The target was a DUF488 domain-containing protein from unclassified Candidatus Rokubacteria.

Target sequence: MIRTKRIYEPGQIQDGNRVLVMRLWPRGIRKETVDLWLRDLGADPANIKAWKAGRLEWPEMRRRYLAGLRRPEAQASLAKLRALARLGRVTLLCSCEDETRCHRGLLKQALNRAPRRTQKHAGGTDP

Starting minibinder: QSEKEEIERSALAFFALNGGNEEVLKRIYRNRIFKQFFKEKGVDDFEEFAKYFLKLYEKYFKEQ

Co-folded model of the target and the binder:
């Protein structure tokens, strides 16, 4: 089960495994507040900069981020996330304020599709 | 209770998927959020935490 939260919000036990998905470590965050850092699932900082400056619209930002997930190192990190989410709770963290305009939201959507199909096959019923 | 079990499974999953060794166990123990959760169970130090956690691991992962 995949959740999302902004890294600057307080950590809670309900978060389960707290996974940071940023290329660079955010300022003011202690290492103890993050269980796993998967930097290969972070958005490209150059694209984030262009988007925040208004030089890149969200649909193109989204397209570039999703294309970047095809990289082998990103695929390896996705596999680890799927394994964690199958067994327990995962909360994806990044610094962006709006989940609907952030790569952590895109990851949540992508990861939730795969685990449900696998369990449906094993369980025999579709929710 | 179901949420409590899901949190326990989350910590156990992290342990299993990262090698299942003492160093990973210490990392979970040092995690202030998980540590506080297990302290509420009456587990006060690392030795007691390790015994409790490994019993949970056998219950949920070795028997499954």
């Amino acid at each position: 089960m995949i959740r999302t939260k902004r890294i600057y919000e307080p950590g809670q036990i309900q978060d389960g495994n707290r996974v940071l998905v940023m290329r660079l470590w955010p300022r003011g965050i202690r290492k103890e507040t993050v269980d796993l850092w998967l930097r290969d699932l972070g958005a490209d900082p150059a694209n984030i900069k262009a988007w925040k400056a208004g030089r890149l619209e969200w649909p193109e930002m989204r397209r570039r981020y999703l294309a970047g997930l095809r990289r082998p190192e990103a695929q390896a990190s996705l596999a680890k996330l799927r394994a964690l989410a199958r067994l327990g709770r995962v909360t994806l963290l990044c610094s962006c304020e709006d989940e609907t305009r952030c790569h952590r939201g895109l990851l949540k959507q992508a990861l939730n599709r795969a685990p449900r199909r696998t369990q449906k096959h094993a369980g025999g019923t579709d929710p | 209770q179901s949420e409590k079990e899901e949190i326990e499974r989350s910590a156990l999953a992290f342990f299993a998927l990262n090698g299942g060794n003492e160093e990973v166990l210490k990392r979970i123990y040092r995690n202030r959020i998980f540590k506080q959760f297990f302290k509420e169970k009456g587990v006060d130090d690392f030795e007691e935490f390790a015994k409790y956690f490994l019993k949970l691991y056998e219950k949920y992962f070795k028997e499954q």

Every structure described here was a computed model, and every binding outcome was a prediction from those models rather than a measurement.

## Step 1: S10A and F14L

Both changes lay in the binder's first helix. S10 had rested against target G16 and hydrogen-bonded to N17 and R89 through backbone groups, while F14 had packed on target N17 and D35. The variant was predicted to bind worse than the starting design, which remained the best so far. Its placement was too uncertain to assign contacts, and neither change could be blamed individually.

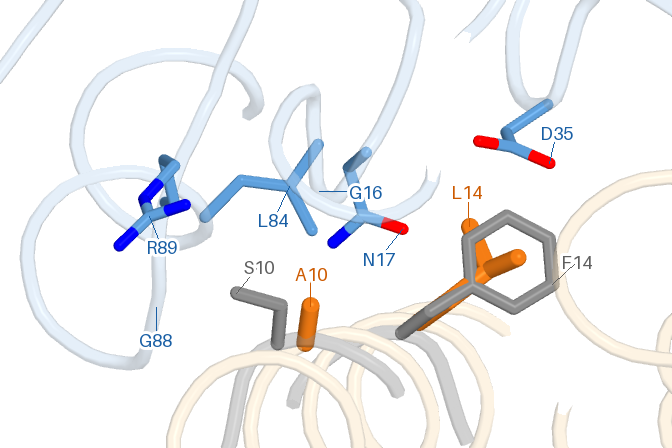
Binder changes S10A and F14L near target G16, N17, D35 and R89, with old side chains gray, new ones orange and target residues blue. These views use one predicted model apiece and draw its polar contacts as dashes; the text follows the consensus of the predictions, so the two can differ.

## Step 2: R30K

Binder R30, in the second helix, had made no lasting contact with the target. Predicted affinity was about the same with lysine, and the change was not kept. Lysine also stayed off the target, so exchanging one positive side chain for another probably mattered little.

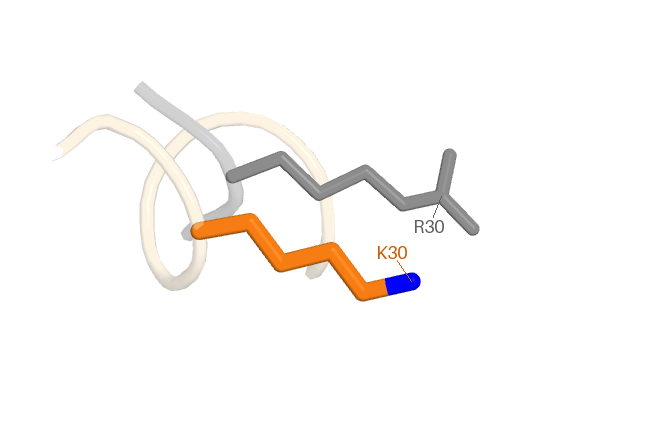
Binder change R30K, with no target residue near enough to draw.

## Step 3: N31S

In the loop before the binder's third helix, N31 had hydrogen-bonded to target D35. The serine variant came out ahead in the prediction and became the best design so far. Serine preserved the bond, while binder F34 traded target I13 for N17 and binder Q36 gained contact with I13. The shorter side chain may have let the third helix settle more favorably.

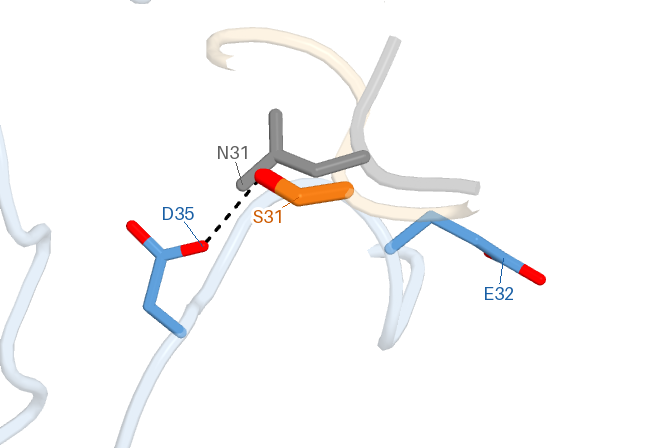
Binder change N31S beside target E32 and D35.

## Step 4: I33E

I33, early in the binder's third helix, had nestled against target G11, Q12, I13 and R18. Glutamate was expected to hurt greatly and was dropped. No reliable binding arrangement emerged. A charged group probably could not shed its water cheaply enough to replace isoleucine in this close packing.

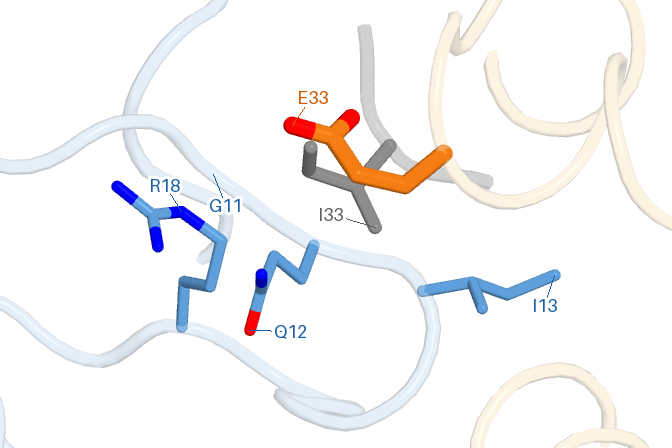
Binder change I33E with target G11, Q12, I13 and R18.

## Step 5: E6I and R32S

Binder E6, in the first helix, had packed on target R89 and formed a salt bridge with it. Binder R32, in the third, had shared a backbone hydrogen bond with target E32 but sat near the like-charged target R30. Predicted affinity was higher with the pair, and both changes were carried forward.

I6 gave up the salt bridge but still lay against R89. S32 kept the backbone bond, added another hydrogen bond to the backbone of target E32, and packed on E32 and T33. Relief of charge repulsion and a closer fit were plausible reasons, though the two changes were never tested apart.

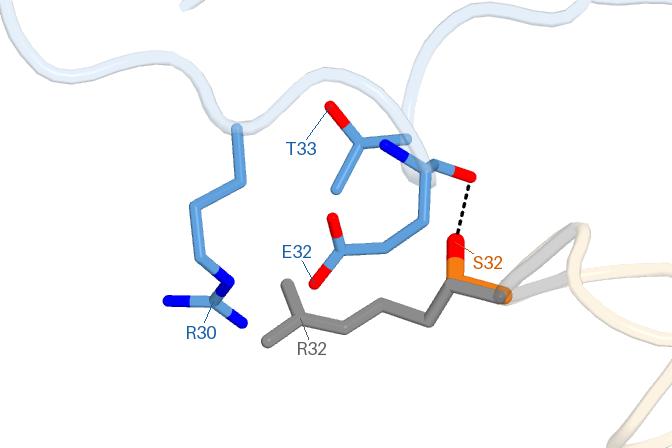
Binder change R32S with target R30, E32 and T33.

## Step 6: E3D

Near the start of the binder's first helix, E3 had formed a salt bridge with target R89. The aspartate variant was a much poorer predicted binder than the best design so far and was set aside. The salt bridge survived, so the contacts did not explain the loss. Aspartate is one carbon shorter and may have reached R89 with less favorable geometry.

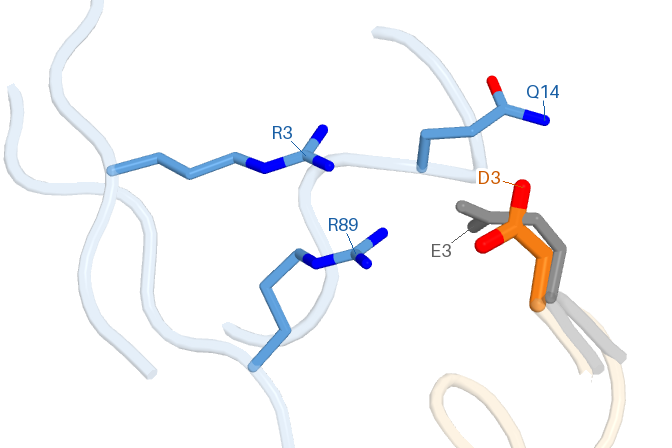
Binder change E3D with target R3, Q14 and R89.

## Step 7: F37I

F37, in the binder's third helix, had lain against target I13. With isoleucine, the design fell far behind in the prediction, so phenylalanine stayed. I37 still touched I13, but binder S32 lost its packing on target E32 and T33 and one hydrogen bond to E32. The smaller, branched side chain may have altered how the whole helix was seated.

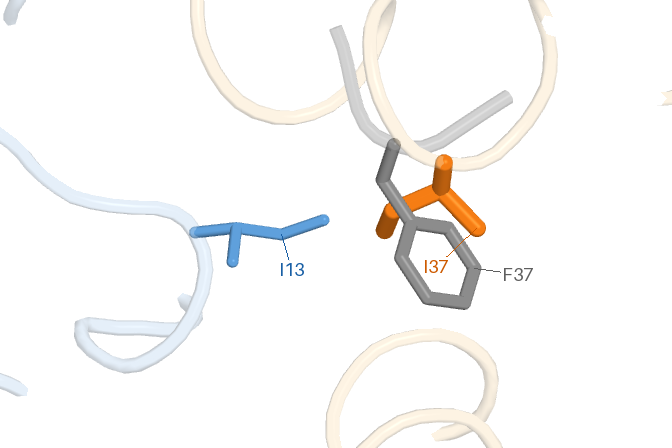
Binder change F37I next to target I13.

## Step 8: S31Y

The binder's loop residue S31 had hydrogen-bonded to target D35. Tyrosine was expected to hurt, and serine was retained. Y31 leaned on target E32 instead of bonding to D35, and neighboring binder S32 lost its hydrogen bonds and packing with E32. The ring was probably too bulky for a position where asparagine and serine had both reached D35.

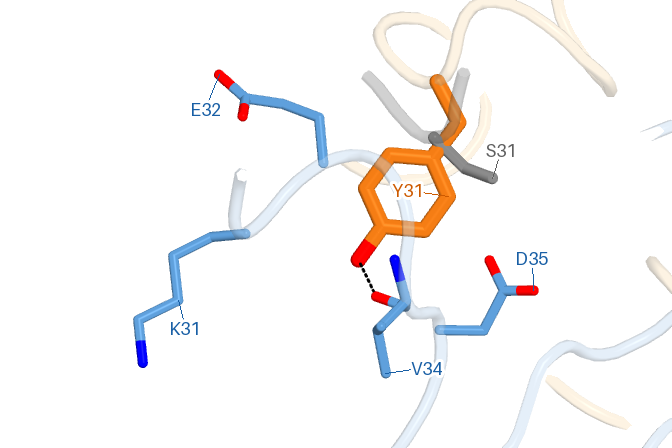
Binder change S31Y with target K31, E32, V34 and D35.

## Step 9: F34E

From the binder's third helix, F34 had covered target G16, N17 and D35. The glutamate variant was predicted to bind far worse and was discarded. E34 found no stable partner, and binder S31 and S32 lost their hydrogen bonds to the target, although binder R9 gained one to the backbone of target L87. Losing the ring and bringing negative charge near D35 probably loosened this part of the interface.

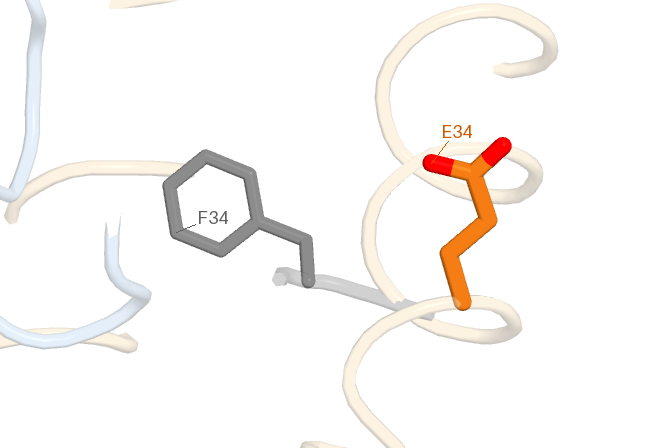
Binder change F34E, with the old binder overlaid on the new pose and no target residue near enough to draw.

## Step 10: E3R

This change reversed the charge of binder E3, the salt-bridge partner of target R89. Predicted affinity was far lower, and the change was rejected. The new arginine lay against target Q14 and could not pair with the positive R89. New contacts from binder R9 to target L87 and from binder S10 to target G16 apparently did not compensate.

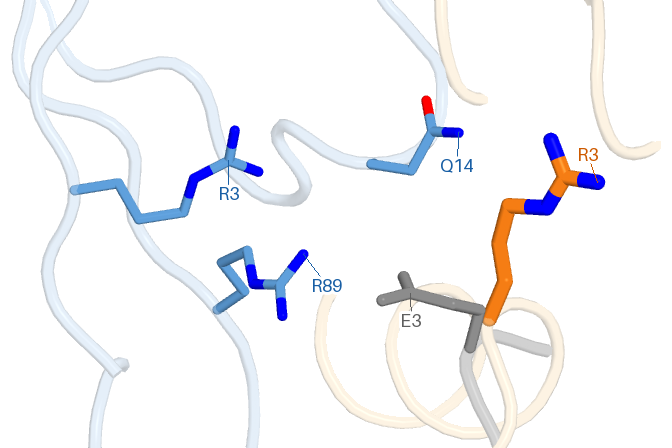
Binder change E3R with target R3, Q14 and R89.

## Step 11: I33K

Lysine replaced binder I33, which had packed on target G11, Q12, I13 and R18. This made a much poorer predicted binder, and isoleucine stayed.

K33 touched target I13, hydrogen-bonded to the backbone of G16 and formed a salt bridge with D35, but the binder shifted. Binder E3 moved from target R89 to I13 and Q14, binder I7 left Q14, and binder S10 lost its bond to R89 while gaining contact with G16. Since both charges had fared badly at position 33, the site seemed to need nonpolar packing more than new polar bonds.

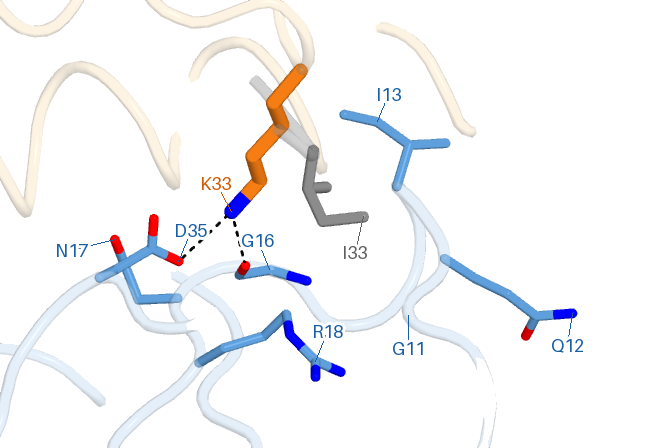
Binder change I33K with target G11, Q12, I13, G16, R18 and D35.

## Step 12: I7F

I7, in the binder's first helix, had packed on target I13 and Q14. The phenylalanine variant came out far behind in the prediction and went no further. F7 touched only I13, while binder F34 lost target G16 and N17 and binder S32 no longer packed on target E32. Despite gains at binder R9 and S10, the larger ring appeared to disturb the third helix's fit.

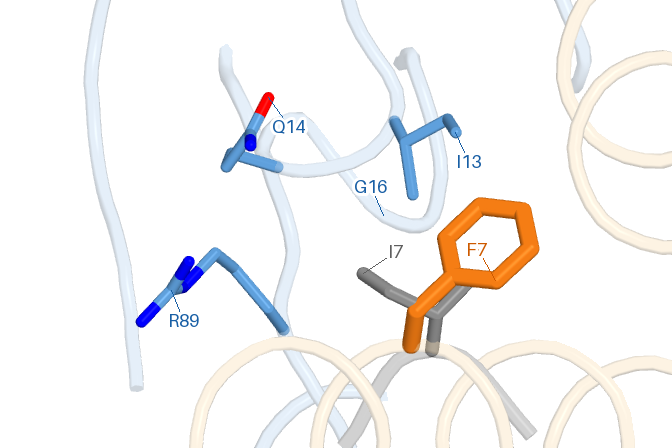
Binder change I7F with target I13, Q14, G16 and R89.

## Step 13: E3L and E40A

Binder E3 had paired with target R89, whereas binder E40, in the third helix, had only grazed target I13. Together the changes were expected to hurt greatly, and neither was kept. L3 rested on target Q14, and A40 had no persistent contact. The missing salt bridge was the likelier cause, but the effect of E40A was not isolated.

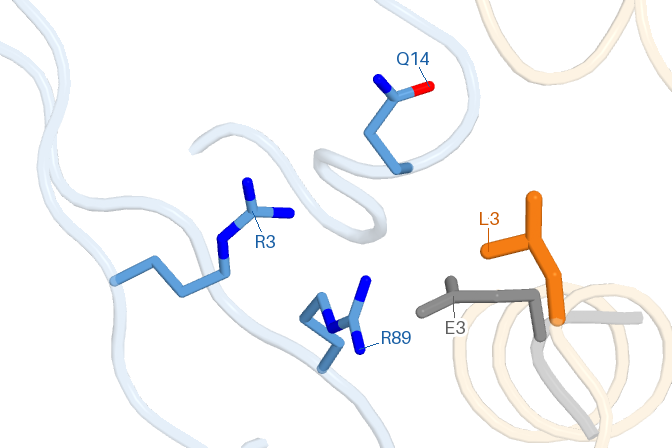
Binder change E3L with target R3, Q14 and R89.

## Step 14: E3T

Threonine put a short, neutral side chain in place of binder E3 and its bridge to target R89. The design was predicted to bind much worse, so glutamate remained. T3 merely brushed target Q14, and added packing of binder S10 on target G16 seemed a poor substitute. Taken with the aspartate result, this suggested that position 3 needed both glutamate's charge and its length.

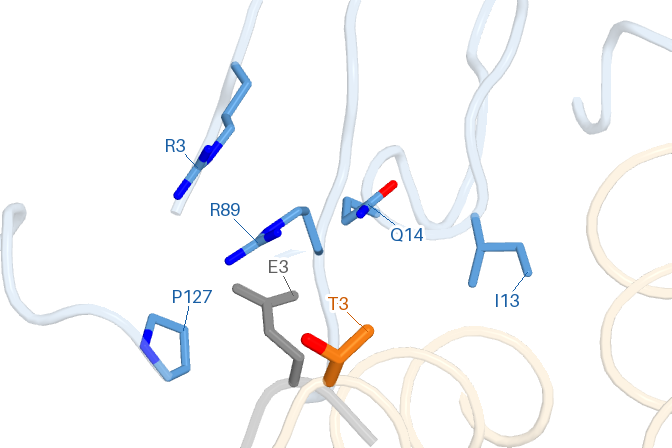
Binder change E3T with target R3, I13, Q14 and R89.

## Step 15: I7V

Valine removed one carbon from binder I7, which had spanned target I13 and Q14. Predicted affinity was lower, and the change was not adopted. V7 kept I13 but lost Q14, although binder I6 gained target M1 and binder S10 gained target G16. Both a smaller and a larger residue had now lost Q14, suggesting that isoleucine's shape suited this spot.

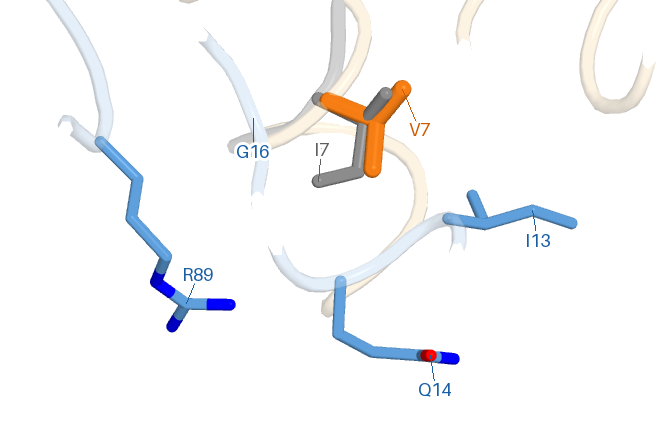
Binder change I7V with target I13, Q14, G16 and R89.

## Step 16: E3L and F14E

In the binder's first helix, E3 had bridged to target R89 and F14 had packed on target N17 and D35. The double variant was a far poorer predicted binder and was abandoned. It had no dependable placement on the target. Either removing the salt bridge or putting an acid beside D35 could have contributed.

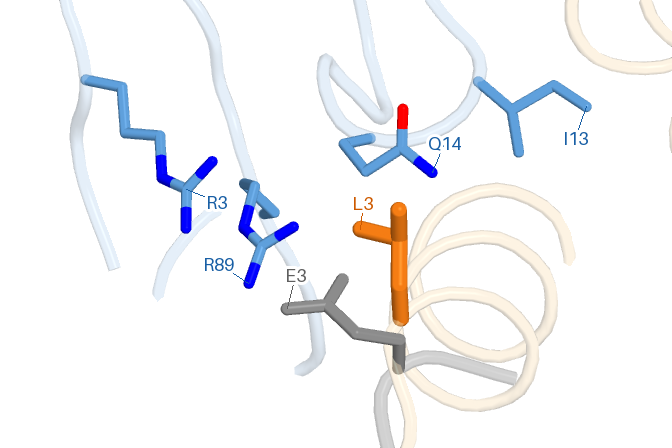
Binder change E3L, with the variant overlaid on the earlier design's pose, near target R3, I13, Q14 and R89.

## Step 17: F14L

Binder F14, which had packed on target N17 and D35, was this time changed alone. The leucine variant was predicted to bind better and became the best design so far. L14 kept only the D35 contact, so the contacts offered no clear reason; a smaller nonpolar group may simply have fitted more comfortably. This cast suspicion on S10A in step 1, although the surrounding design had changed since then.

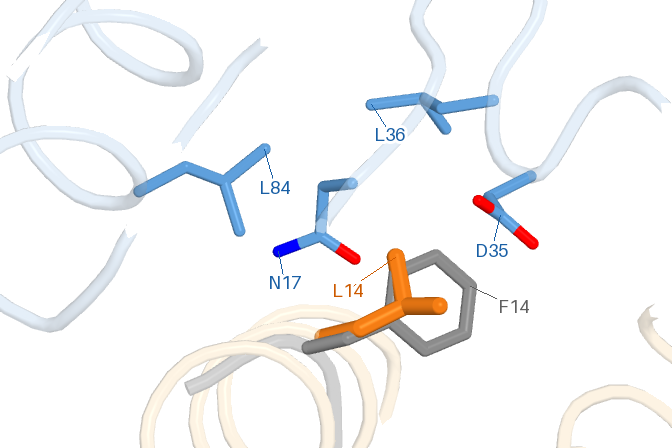
Binder change F14L with target N17, D35, L36 and L84.

## The resulting design

The best design overall carried E6I, F14L, N31S and R32S. Its predicted affinity was far higher than that of the start, and its interface was modeled with confidence.

Final minibinder: QSEKEIIERSALALFALNGGNEEVLKRIYRSSIFKQFFKEKGVDDFEEFAKYFLKLYEKYFKEQ

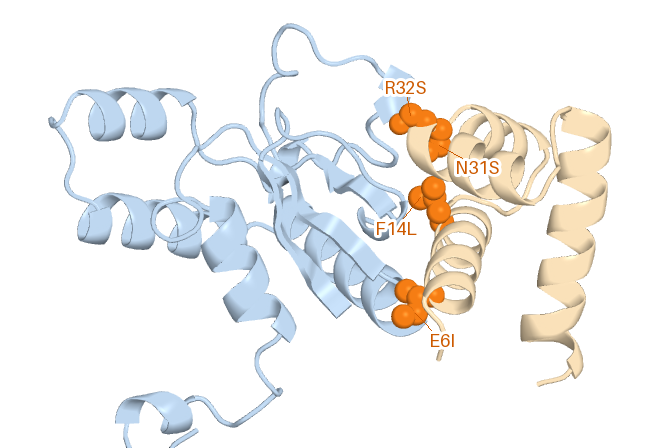
The final complex, with the target pale blue, the binder pale orange and side chains that differ from the start as orange spheres.

## What this target wanted from a binder

The predictions favored nonpolar side chains of the right shape around the target's Q12 to R18 stretch: isoleucine at binder positions 7 and 33, and phenylalanine at 34 and 37. Leucine was preferred to phenylalanine at binder position 14, against target D35. Binder A13 and L17 packed on target A83, L84 and L87, and binder N18 hydrogen-bonded to target K80, but these positions were never varied.

Among polar contacts, the models favored glutamate at binder position 3 for target R89 and serine at 31 for target D35. Serine at 32, against target E32 and T33, was favored jointly with isoleucine at 6, against target R89. Binder S10 kept its hydrogen bonds to target N17 and R89, though it was never tested alone.

The predictions argued against charge at binder position 33, an acid at 34, a bulky ring at 31 or 7, smaller residues at 7 or 37, and every tested replacement of E3.